Biochemist: The target is a LysR family transcriptional regulator from Enterobacterales, possibly a single domain of it: MLANLEVKWLYDVIALEESRSFTLAAKARNISQSSFSRRIQSLEASLGFSIFDRSANPLQLTNRGKIFVGYARNMLDDMDFSDQPY

The starting nanobody, numbered sequentially along its chain, is: QVQLVESGGGLVQAGASLRLSCAASGSLRSILIIEMGWYRQAPGKQRELVAAINAFTDATNYADSVKGRFTISRDRAKNMVYLQMNSLKPEDTAVYYCNFRYFRGLSFEESWGQGTQVTVSS

Predicted structure:
């Protein structure tokens, strides 16, 4: 059953997308690699699809993962709502 | 909020076919659709899943009672979801509801249509 998204998951997926390394992303997020990996796995299980293709070297996004990361970036950008629409 | 409108229901004889349509409209900007589906509710029964399609993988899931007879599909450009119902049986008689599951911002949301009646006479 899907639950609300957490802001930390948005930052987690972006860190992993940018670094393509669980070790480097976990370091950037200031948590252990095991905790980071568990959070990504939990998010993917909740969404019902893999965001990252772990069989790829270097790590790559799945097509569906690209859509989700784009959504995540848009939400973080939307947290700056001071811009006026014209 | 996503608004859903079903159409295509009616009264048909056993063995006939119907095609249900669901049009999504309203505030579709800044949402992430996860799953779209059809549910049905017969008098005195709980609402049950009929068919669902994953918005990312196009993977489908069907109730056992409709496998091989019903097909869910969608049109990404038109924000439409369809249910092709073949070889209809009296036990398929129900109100059929369209359902979208999606995120708006951080919040998980579901939208339901008002339903369309399908009646299958013997």
């Amino acid at each position: 059953m899907l639950a609300n998204l957490e802001v930390k998951w948005l930052y987690d997926v972006i860190a992993l997308e940018e670094s393509r390394s669980f070790t480097l992303a976990a370091k950037a997020r200031n948590i252990s690699q095991s905790s980071f990996s568990r959070r990504i796995q939990s998010l993917e299980a909740s969404l019902g699809f893999s965001i990252f293709d772990r069989s790829a070297n270097p790590l790559q996004l799945t097509n569906r993962g690209k859509i989700f990361v784009g959504y995540a970036r848009n939400m973080l950008d939307d947290m700056d709502f001071s811009d006026q629409p014209y | 909020q996503v608004q859903l409108v079903e159409s295509g229901g009616g009264l048909v004889q056993a063995g006939a076919s119907l095609r249900l349509s669901c049009a999504a409209s309203g505030s579709l900007r800044s949402i992430l659709i996860i799953e779209m589906g059809w549910y049905r509710q017969a008098p005195g029964k709980q609402r049950e899943l009929v068919a669902a399609i994953n918005a990312f993988t196009d993977a489908t899931n069907y109730a056992d009672s409709v496998k091989g007879r019903f097909t869910i599909s969608r049109d990404r450009a038109k924000n439409m979801v369809y249910l092709q119902m073949n070889s209809l049986k009296p036990e398929d008689t129900a109100v059929y509801y369209c359902n979208f599951r999606y995120f708006r911002g951080l919040s998980f949301e579901e939208s339901w249509g008002q339903g369309t009646q399908v009646t299958v006479s013997s």

Structural biologist: Every structure and binding outcome here comes from computation, and nothing has been measured.

Biochemist: The first variant has L106M and F108M in the nanobody's CDR3. What do those residues touch?

Structural biologist: Leu106 pairs its backbone with target Leu5 and packs against Leu5, Val7, Leu10 and Met75. Phe108 rests on target Leu2 and forms a backbone hydrogen bond with Asn4. Predicted affinity decreases. Met106 keeps the pairing but exchanges target Met75 for Glu6 and Met79, while Met108 shifts to Ala3. Both Met108 and binder Ile34 are off target Leu2, which may explain the cost.

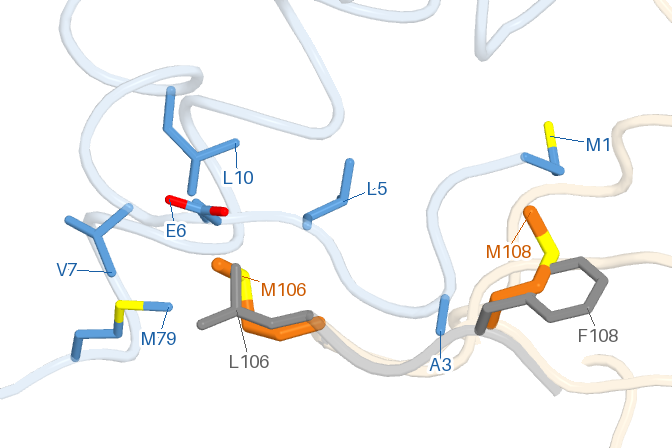
L106M and F108M near target Ala3, Leu5, Val7 and Leu10, with old side chains gray, new ones orange and target residues blue. Each close-up shows one of several predicted models, with close polar atoms joined by dashes; some don't hold up in repeat predictions, and the text doesn't count them.

Biochemist: What about S30G with I31T, in CDR1?

Structural biologist: Both original residues graze target Tyr71, and Ser30 also brushes Asp78. The pair decreases predicted affinity and leaves no reliable pose. Such faint contacts explain little, though glycine might loosen the loop.

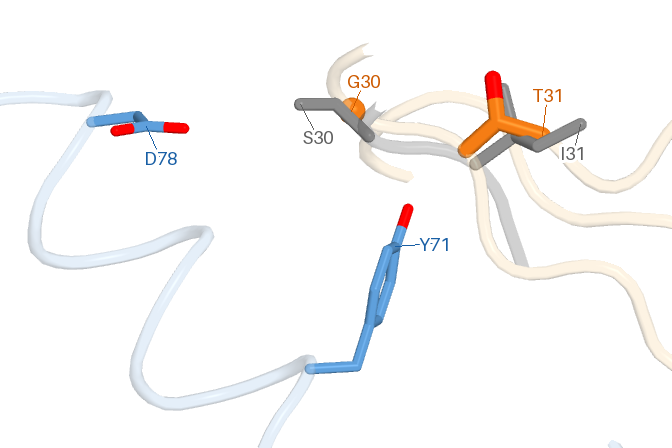
S30G and I31T beside target Tyr71 and Asp78.

Biochemist: And I31Y alone?

Structural biologist: Ile31 only skims target Tyr71. Predicted affinity is about unchanged. The tyrosine makes equally little contact, suggesting that this position lies at the margin of the interface.

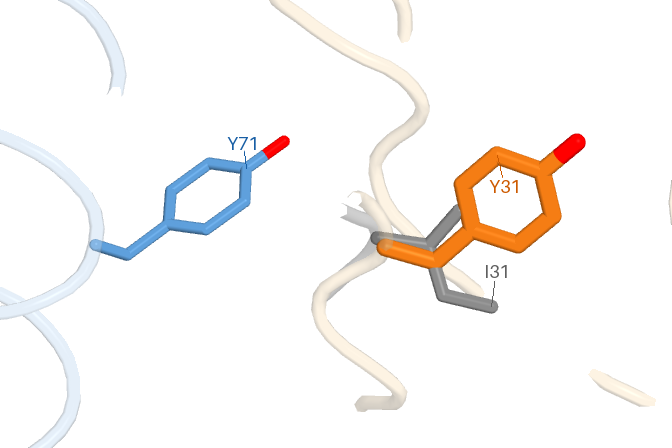
I31Y beside target Tyr71.

Biochemist: How does I34F fare?

Structural biologist: Ile34, in CDR1, leans on target Leu2. With phenylalanine, predicted affinity decreases. The ring still meets Leu2, so the contacts offer no explanation, although it may be too bulky for the space.

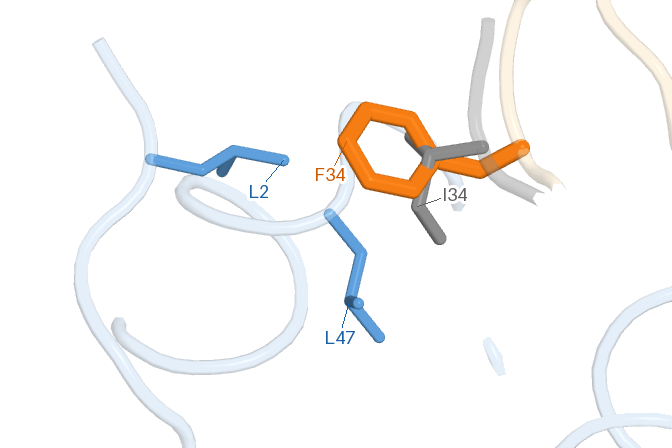
I34F with target Leu2 and Leu47.

Biochemist: What happens with R101D and L106P?

Structural biologist: Arg101, in CDR3, lightly touches target Met1 and Leu2, while Leu106 has its hydrophobic contacts and backbone pairing with target Leu5. Predicted affinity decreases sharply, and the binder cannot be placed with confidence. Proline has no amide hydrogen and could disrupt that pairing, but the charge reversal may also contribute.

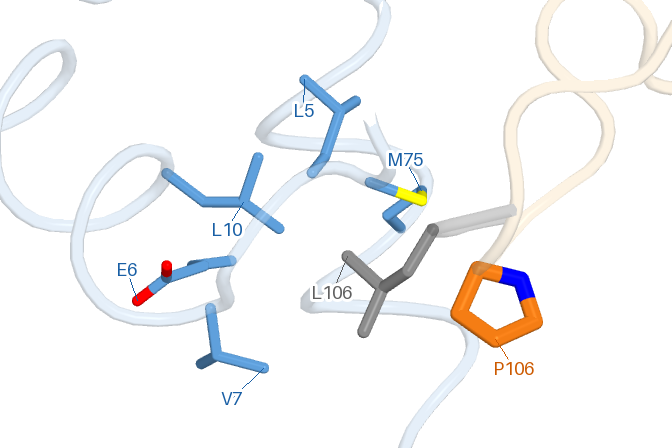
L106P overlaid on the baseline pose, near target Leu5, Val7, Leu10 and Met75.

Biochemist: And F103P with L106V?

Structural biologist: Phe103, in CDR3, sits against target Asn4, Leu5, Leu47 and Tyr71, with a backbone hydrogen bond to Tyr71. Leu106 covers the neighboring hydrophobic patch. There is a large decrease in predicted affinity, with no dependable pose. Losing the ring and shortening the leucine probably leaves both surfaces poorly filled.

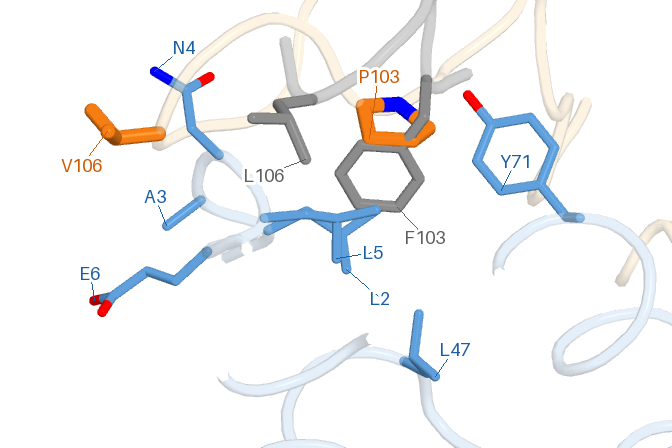
F103P and L106V overlaid on the baseline pose, near target Asn4, Leu5, Leu47 and Tyr71.

Biochemist: What does L32G do?

Structural biologist: Leu32, in CDR1, lies against the rings of target Phe68 and Tyr71. This single mutation decreases predicted affinity steeply, and no convincing complex emerges. Glycine removes the nonpolar side chain and frees the backbone, so both packing and loop shape may suffer.

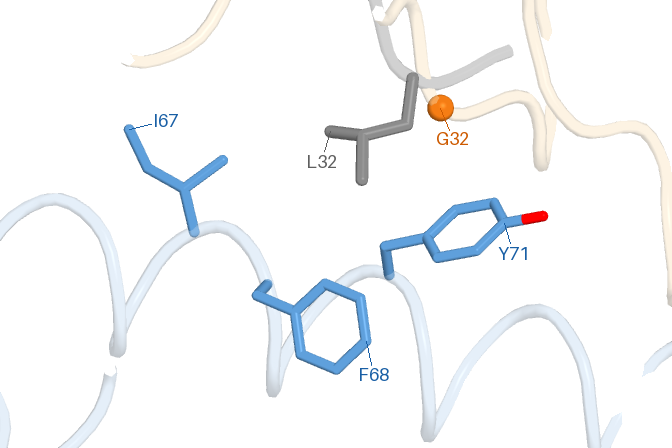
L32G near target Ile67, Phe68 and Tyr71.

Biochemist: And G105P?

Structural biologist: Gly105, in CDR3, hydrogen-bonds through its backbone to target Tyr71. Predicted affinity decreases greatly, and the pose becomes uncertain. Proline's ring restricts the backbone and probably prevents the loop from presenting that bond.

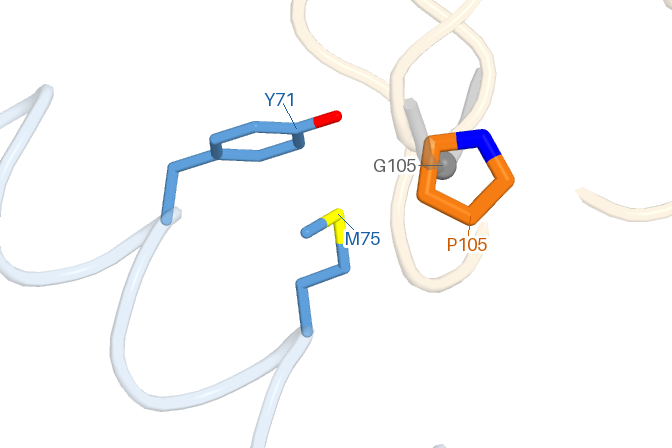
G105P beside target Tyr71 and Met75.

Biochemist: Suppose L32G is paired with F56P?

Structural biologist: Leu32 contacts target Phe68 and Tyr71, and Phe56, in CDR2, nestles against target Phe49, Arg64 and Ile67. The decrease in predicted affinity is large, again without a trustworthy pose. Since L32G does that alone, we learn little about Phe56.

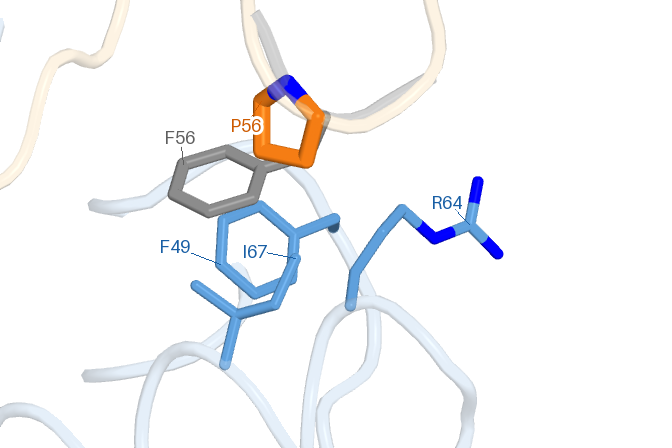
F56P overlaid on the baseline pose, near target Phe49, Arg64 and Ile67.

Biochemist: What about F108H?

Structural biologist: Phe108 covers target Leu2 and bonds through its backbone to Asn4. Predicted affinity holds roughly steady. Histidine preserves both interactions, although binder Ile34 loses contact with Leu2. A more polar ring seems adequate here, and the starting design remains the baseline.

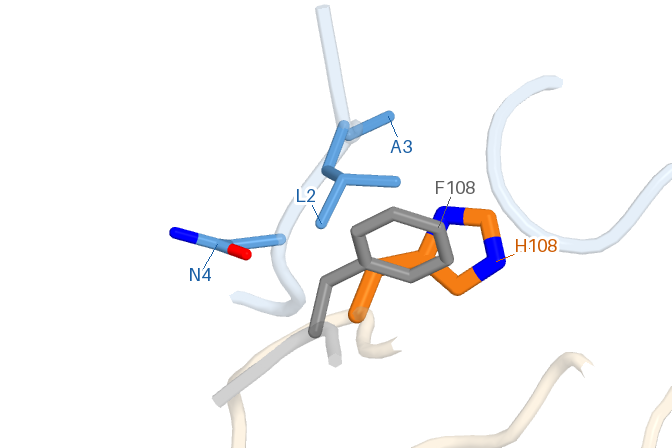
F108H with target Leu2, Ala3 and Asn4.

Biochemist: How about S30L with F103W?

Structural biologist: Ser30 just brushes target Tyr71 and Asp78, while Phe103 packs among target Asn4, Leu5, Leu47 and Tyr71. Predicted affinity increases, and this becomes the baseline. Leu30 lies against target Asn74 and Asp78 and makes a backbone hydrogen bond to Tyr71. Trp103 takes up target Phe68, which binder Leu32 releases, and hydrogen-bonds to the backbone of target Ala3, presumably through the indole NH that phenylalanine lacks. Binder Arg29 also gains a salt bridge to target Asp78. Either mutation, or both, could account for the gain.

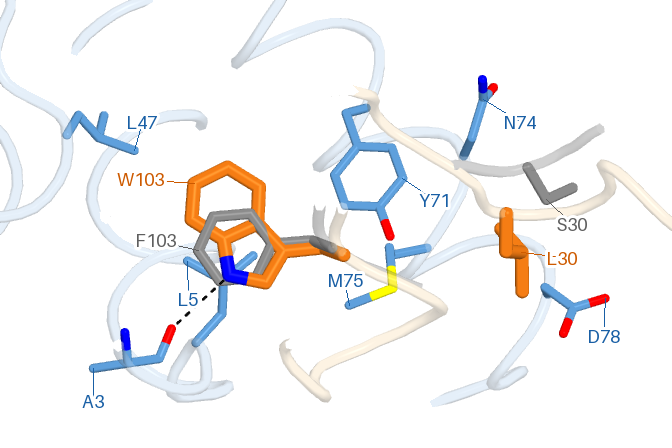
S30L and F103W among target Ala3, Leu5, Leu47, Tyr71, Asn74 and Asp78.

Biochemist: On that baseline, what do G105V and S107N do?

Structural biologist: Gly105 has its backbone bond to target Tyr71, and Ser107 scarcely meets target Asn4. Together the mutations decrease predicted affinity. Val105 keeps the bond and reaches target Met75 and Met79, and Asn107 stays peripheral. However, binder Trp103 no longer packs against Tyr71, so the added bulk may disturb the loop's seating.

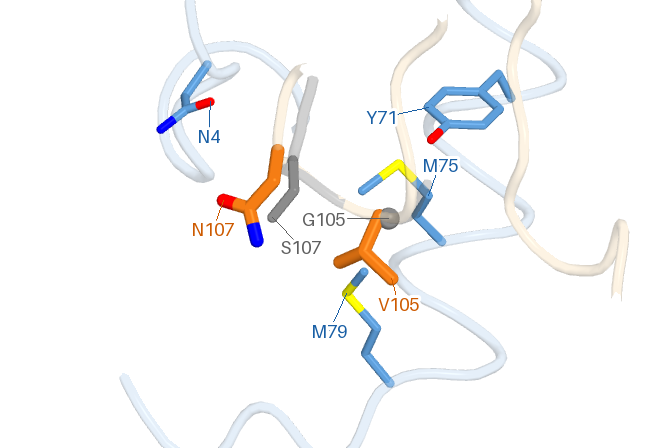
G105V and S107N near target Asn4, Tyr71, Met75 and Met79.

Biochemist: And L30A with I34L?

Structural biologist: Leu30 engages target Tyr71, Asn74 and Asp78, while Ile34 has no consistent target contact in this model. Predicted affinity decreases. Ala30 only grazes Tyr71, Leu34 finds target Met1, and binder Phe56 slips off target Arg64 and Ile67. This fits a need for a larger side chain at 30, without isolating it.

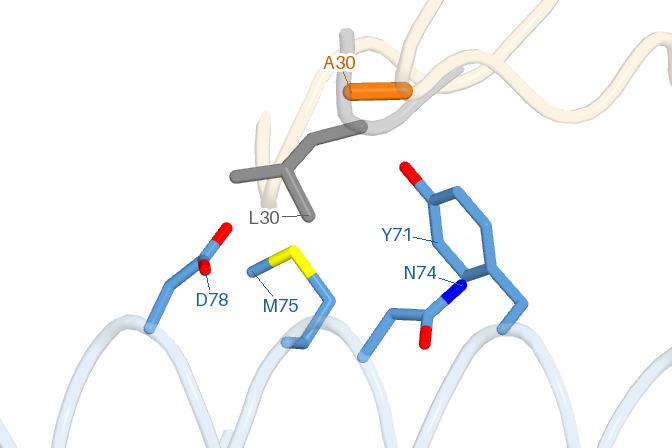
L30A beside target Tyr71, Asn74, Met75 and Asp78.

Biochemist: What comes of T57S with F108L?

Structural biologist: Thr57, in CDR2, rests against target Arg64. Phe108 now touches target Leu2 and Ala3, with its backbone bonded to Asn4. Predicted affinity is much the same, so the baseline stays. Ser57 largely lets go of Arg64, while Leu108 retains the phenylalanine's contacts. Neither the threonine methyl nor the aromatic ring appears essential.

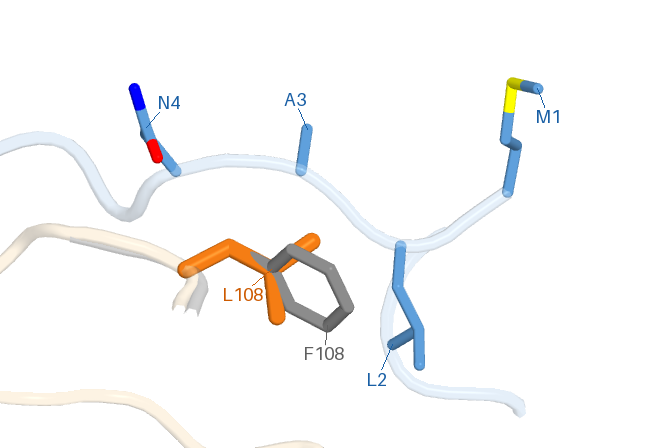
F108L with target Met1, Leu2, Ala3 and Asn4.

Biochemist: What about R29S and G105W?

Structural biologist: Arg29, in CDR1, forms the salt bridge with target Asp78, and Gly105 bonds to target Tyr71. Here predicted affinity decreases substantially. Ser29 makes no lasting contact. Trp105 keeps the backbone bond and packs against target Asp78 and Met79, and binder Trp103 picks up target Leu2. The extra packing apparently cannot offset the lost charge pair, or the tryptophan itself strains the loop.

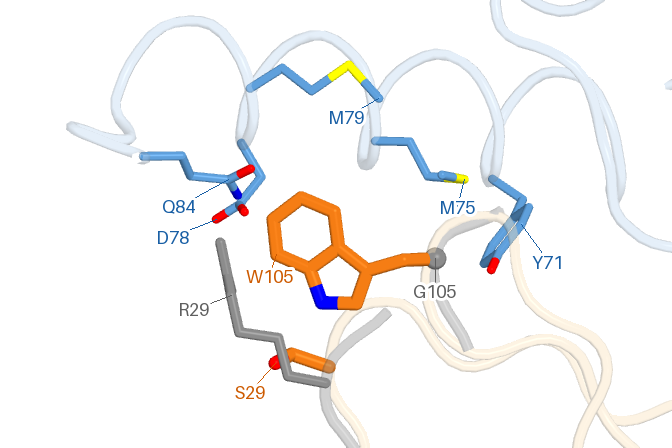
R29S and G105W near target Tyr71, Met75, Asp78 and Met79.

Biochemist: And W103L with L106M?

Structural biologist: Trp103 bonds to the backbone of target Ala3 and packs among Leu5, Leu47, Phe68 and Tyr71. Leu106 pairs with target Leu5 and touches Val7 and Met75. The result is a decrease in predicted affinity. Leu103 retains only Leu5 and Tyr71, while Met106 spreads to target Glu6, Leu10 and Met79. Binder Ser107 takes over from Phe108 in bonding to target Asn4, and Phe108 gains target Leu5 and Ser46. Losing the indole is a plausible cause, though methionine may share responsibility.

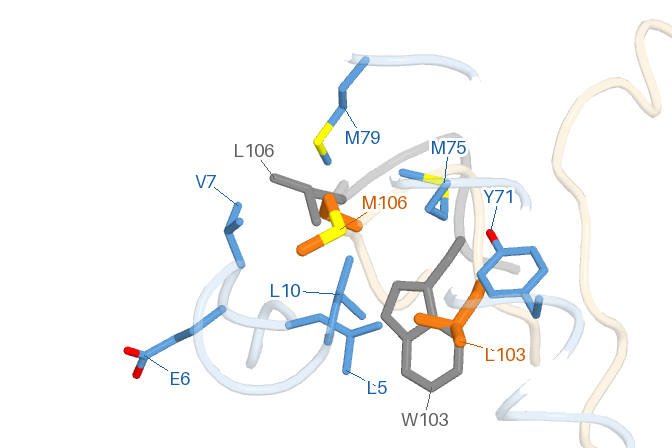
W103L and L106M near target Leu5, Val7, Leu10, Tyr71 and Met75.

Biochemist: How do R104K and S107M fare?

Structural biologist: Both CDR3 residues make only glancing contact, Arg104 with target Tyr71 and Ser107 with target Asn4. The pair increases predicted affinity and is carried forward. Lys104 remains marginal, whereas Met107 settles against Asn4. The longer side chain covering more surface is a reasonable explanation, but the lysine's effect cannot be separated.

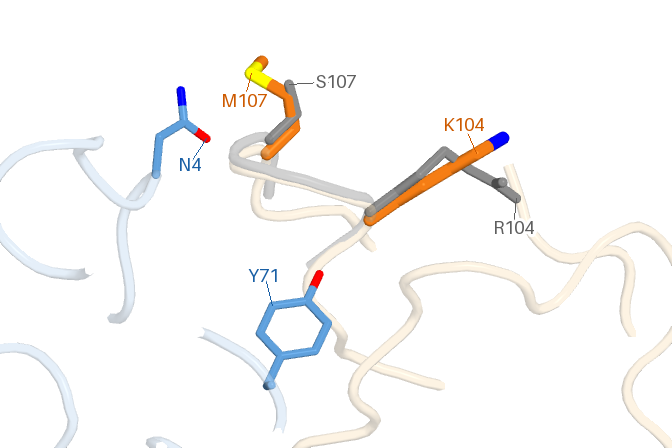
R104K and S107M beside target Asn4 and Tyr71.

Biochemist: What does I34Q do on top of that?

Structural biologist: In this baseline, Ile34 lies against target Leu2. Predicted affinity increases, so Gln34 is kept too. It still packs against Leu2, and binder Trp103 gains a backbone hydrogen bond to target Tyr71. The benefit may be indirect, with a slender, flexible side chain letting CDR3 settle better than a branched or aromatic one does.

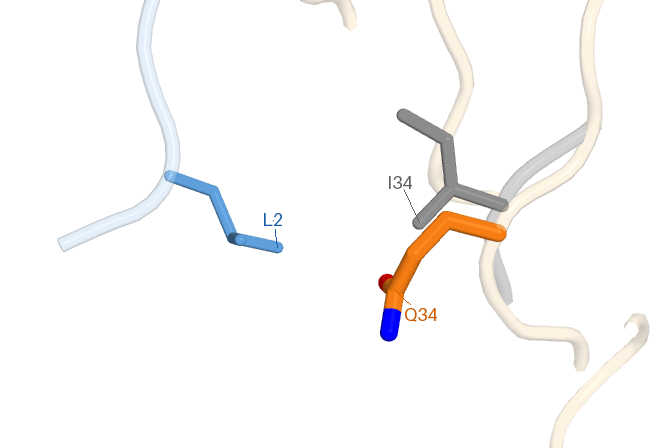
I34Q beside target Leu2.

Biochemist: And R29N with R101S?

Structural biologist: Arg29 pairs with target Asp78, and Arg101 just reaches target Leu2. Predicted affinity decreases by a wide margin. Neither replacement holds a steady target contact. Binder Leu32 regains target Phe68, while binder Phe108 loses target Ala3. The missing salt bridge is a likely cause, as with R29S, although neither Arg29 mutation appears alone.

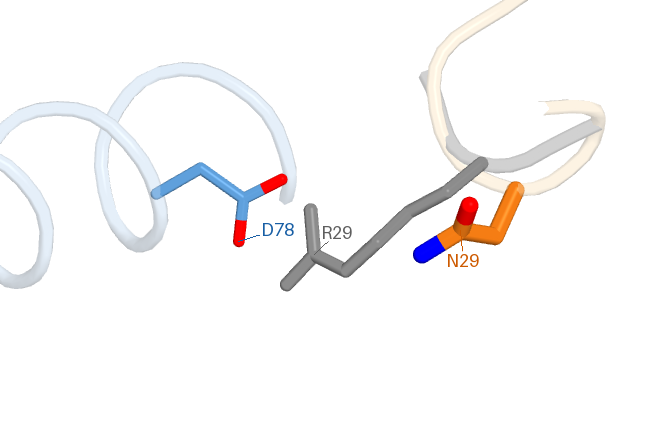
R29N near target Asp78.

Biochemist: Which design is best overall?

Structural biologist: The one carrying S30L, I34Q, F103W, R104K and S107M. Its interface is confidently modelled, and its predicted affinity is far above that of the starting design: QVQLVESGGGLVQAGASLRLSCAASGSLRLILIQEMGWYRQAPGKQRELVAAINAFTDATNYADSVKGRFTISRDRAKNMVYLQMNSLKPEDTAVYYCNFRYWKGLMFEESWGQGTQVTVSS

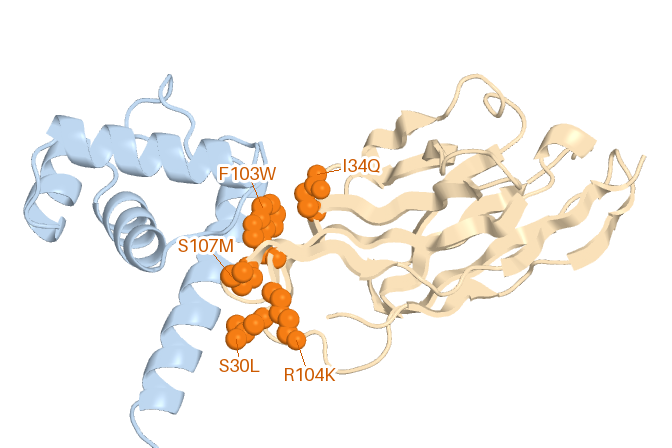
The final complex, with the target pale blue, the binder pale orange and side chains that differ from the start as orange spheres.

Biochemist: So what does this target want from a binder?

Structural biologist: The predictions favor hydrophobic packing held in register by backbone hydrogen bonds. In the binder's CDR3, that means tryptophan at 103 against target Leu5, Leu47 and Tyr71, glycine at 105 bonded to Tyr71, and leucine at 106 paired with Leu5 and covering Val7, Leu10 and Met75. Methionine at 107, introduced with Lys104, covers target Asn4. Position 108 accepts phenylalanine, histidine or leucine, each keeping contact with target Leu2 and Asn4.

In CDR1, they favor arginine at 29 opposite target Asp78, leucines at 30 and 32 along the helix bearing Tyr71, and glutamine at 34 beside Leu2. Binder Phe56 covers target Phe49, Arg64 and Ile67, though its contribution is not isolated, and positions 31 and 57 seem tolerant.

The clearest things to avoid are glycine at 32, proline at 105 and phenylalanine at 34. Combined mutations also argue against losing Arg29, shrinking 30 or 103, enlarging 105 and replacing Leu106, even when the replacement touches more of the target.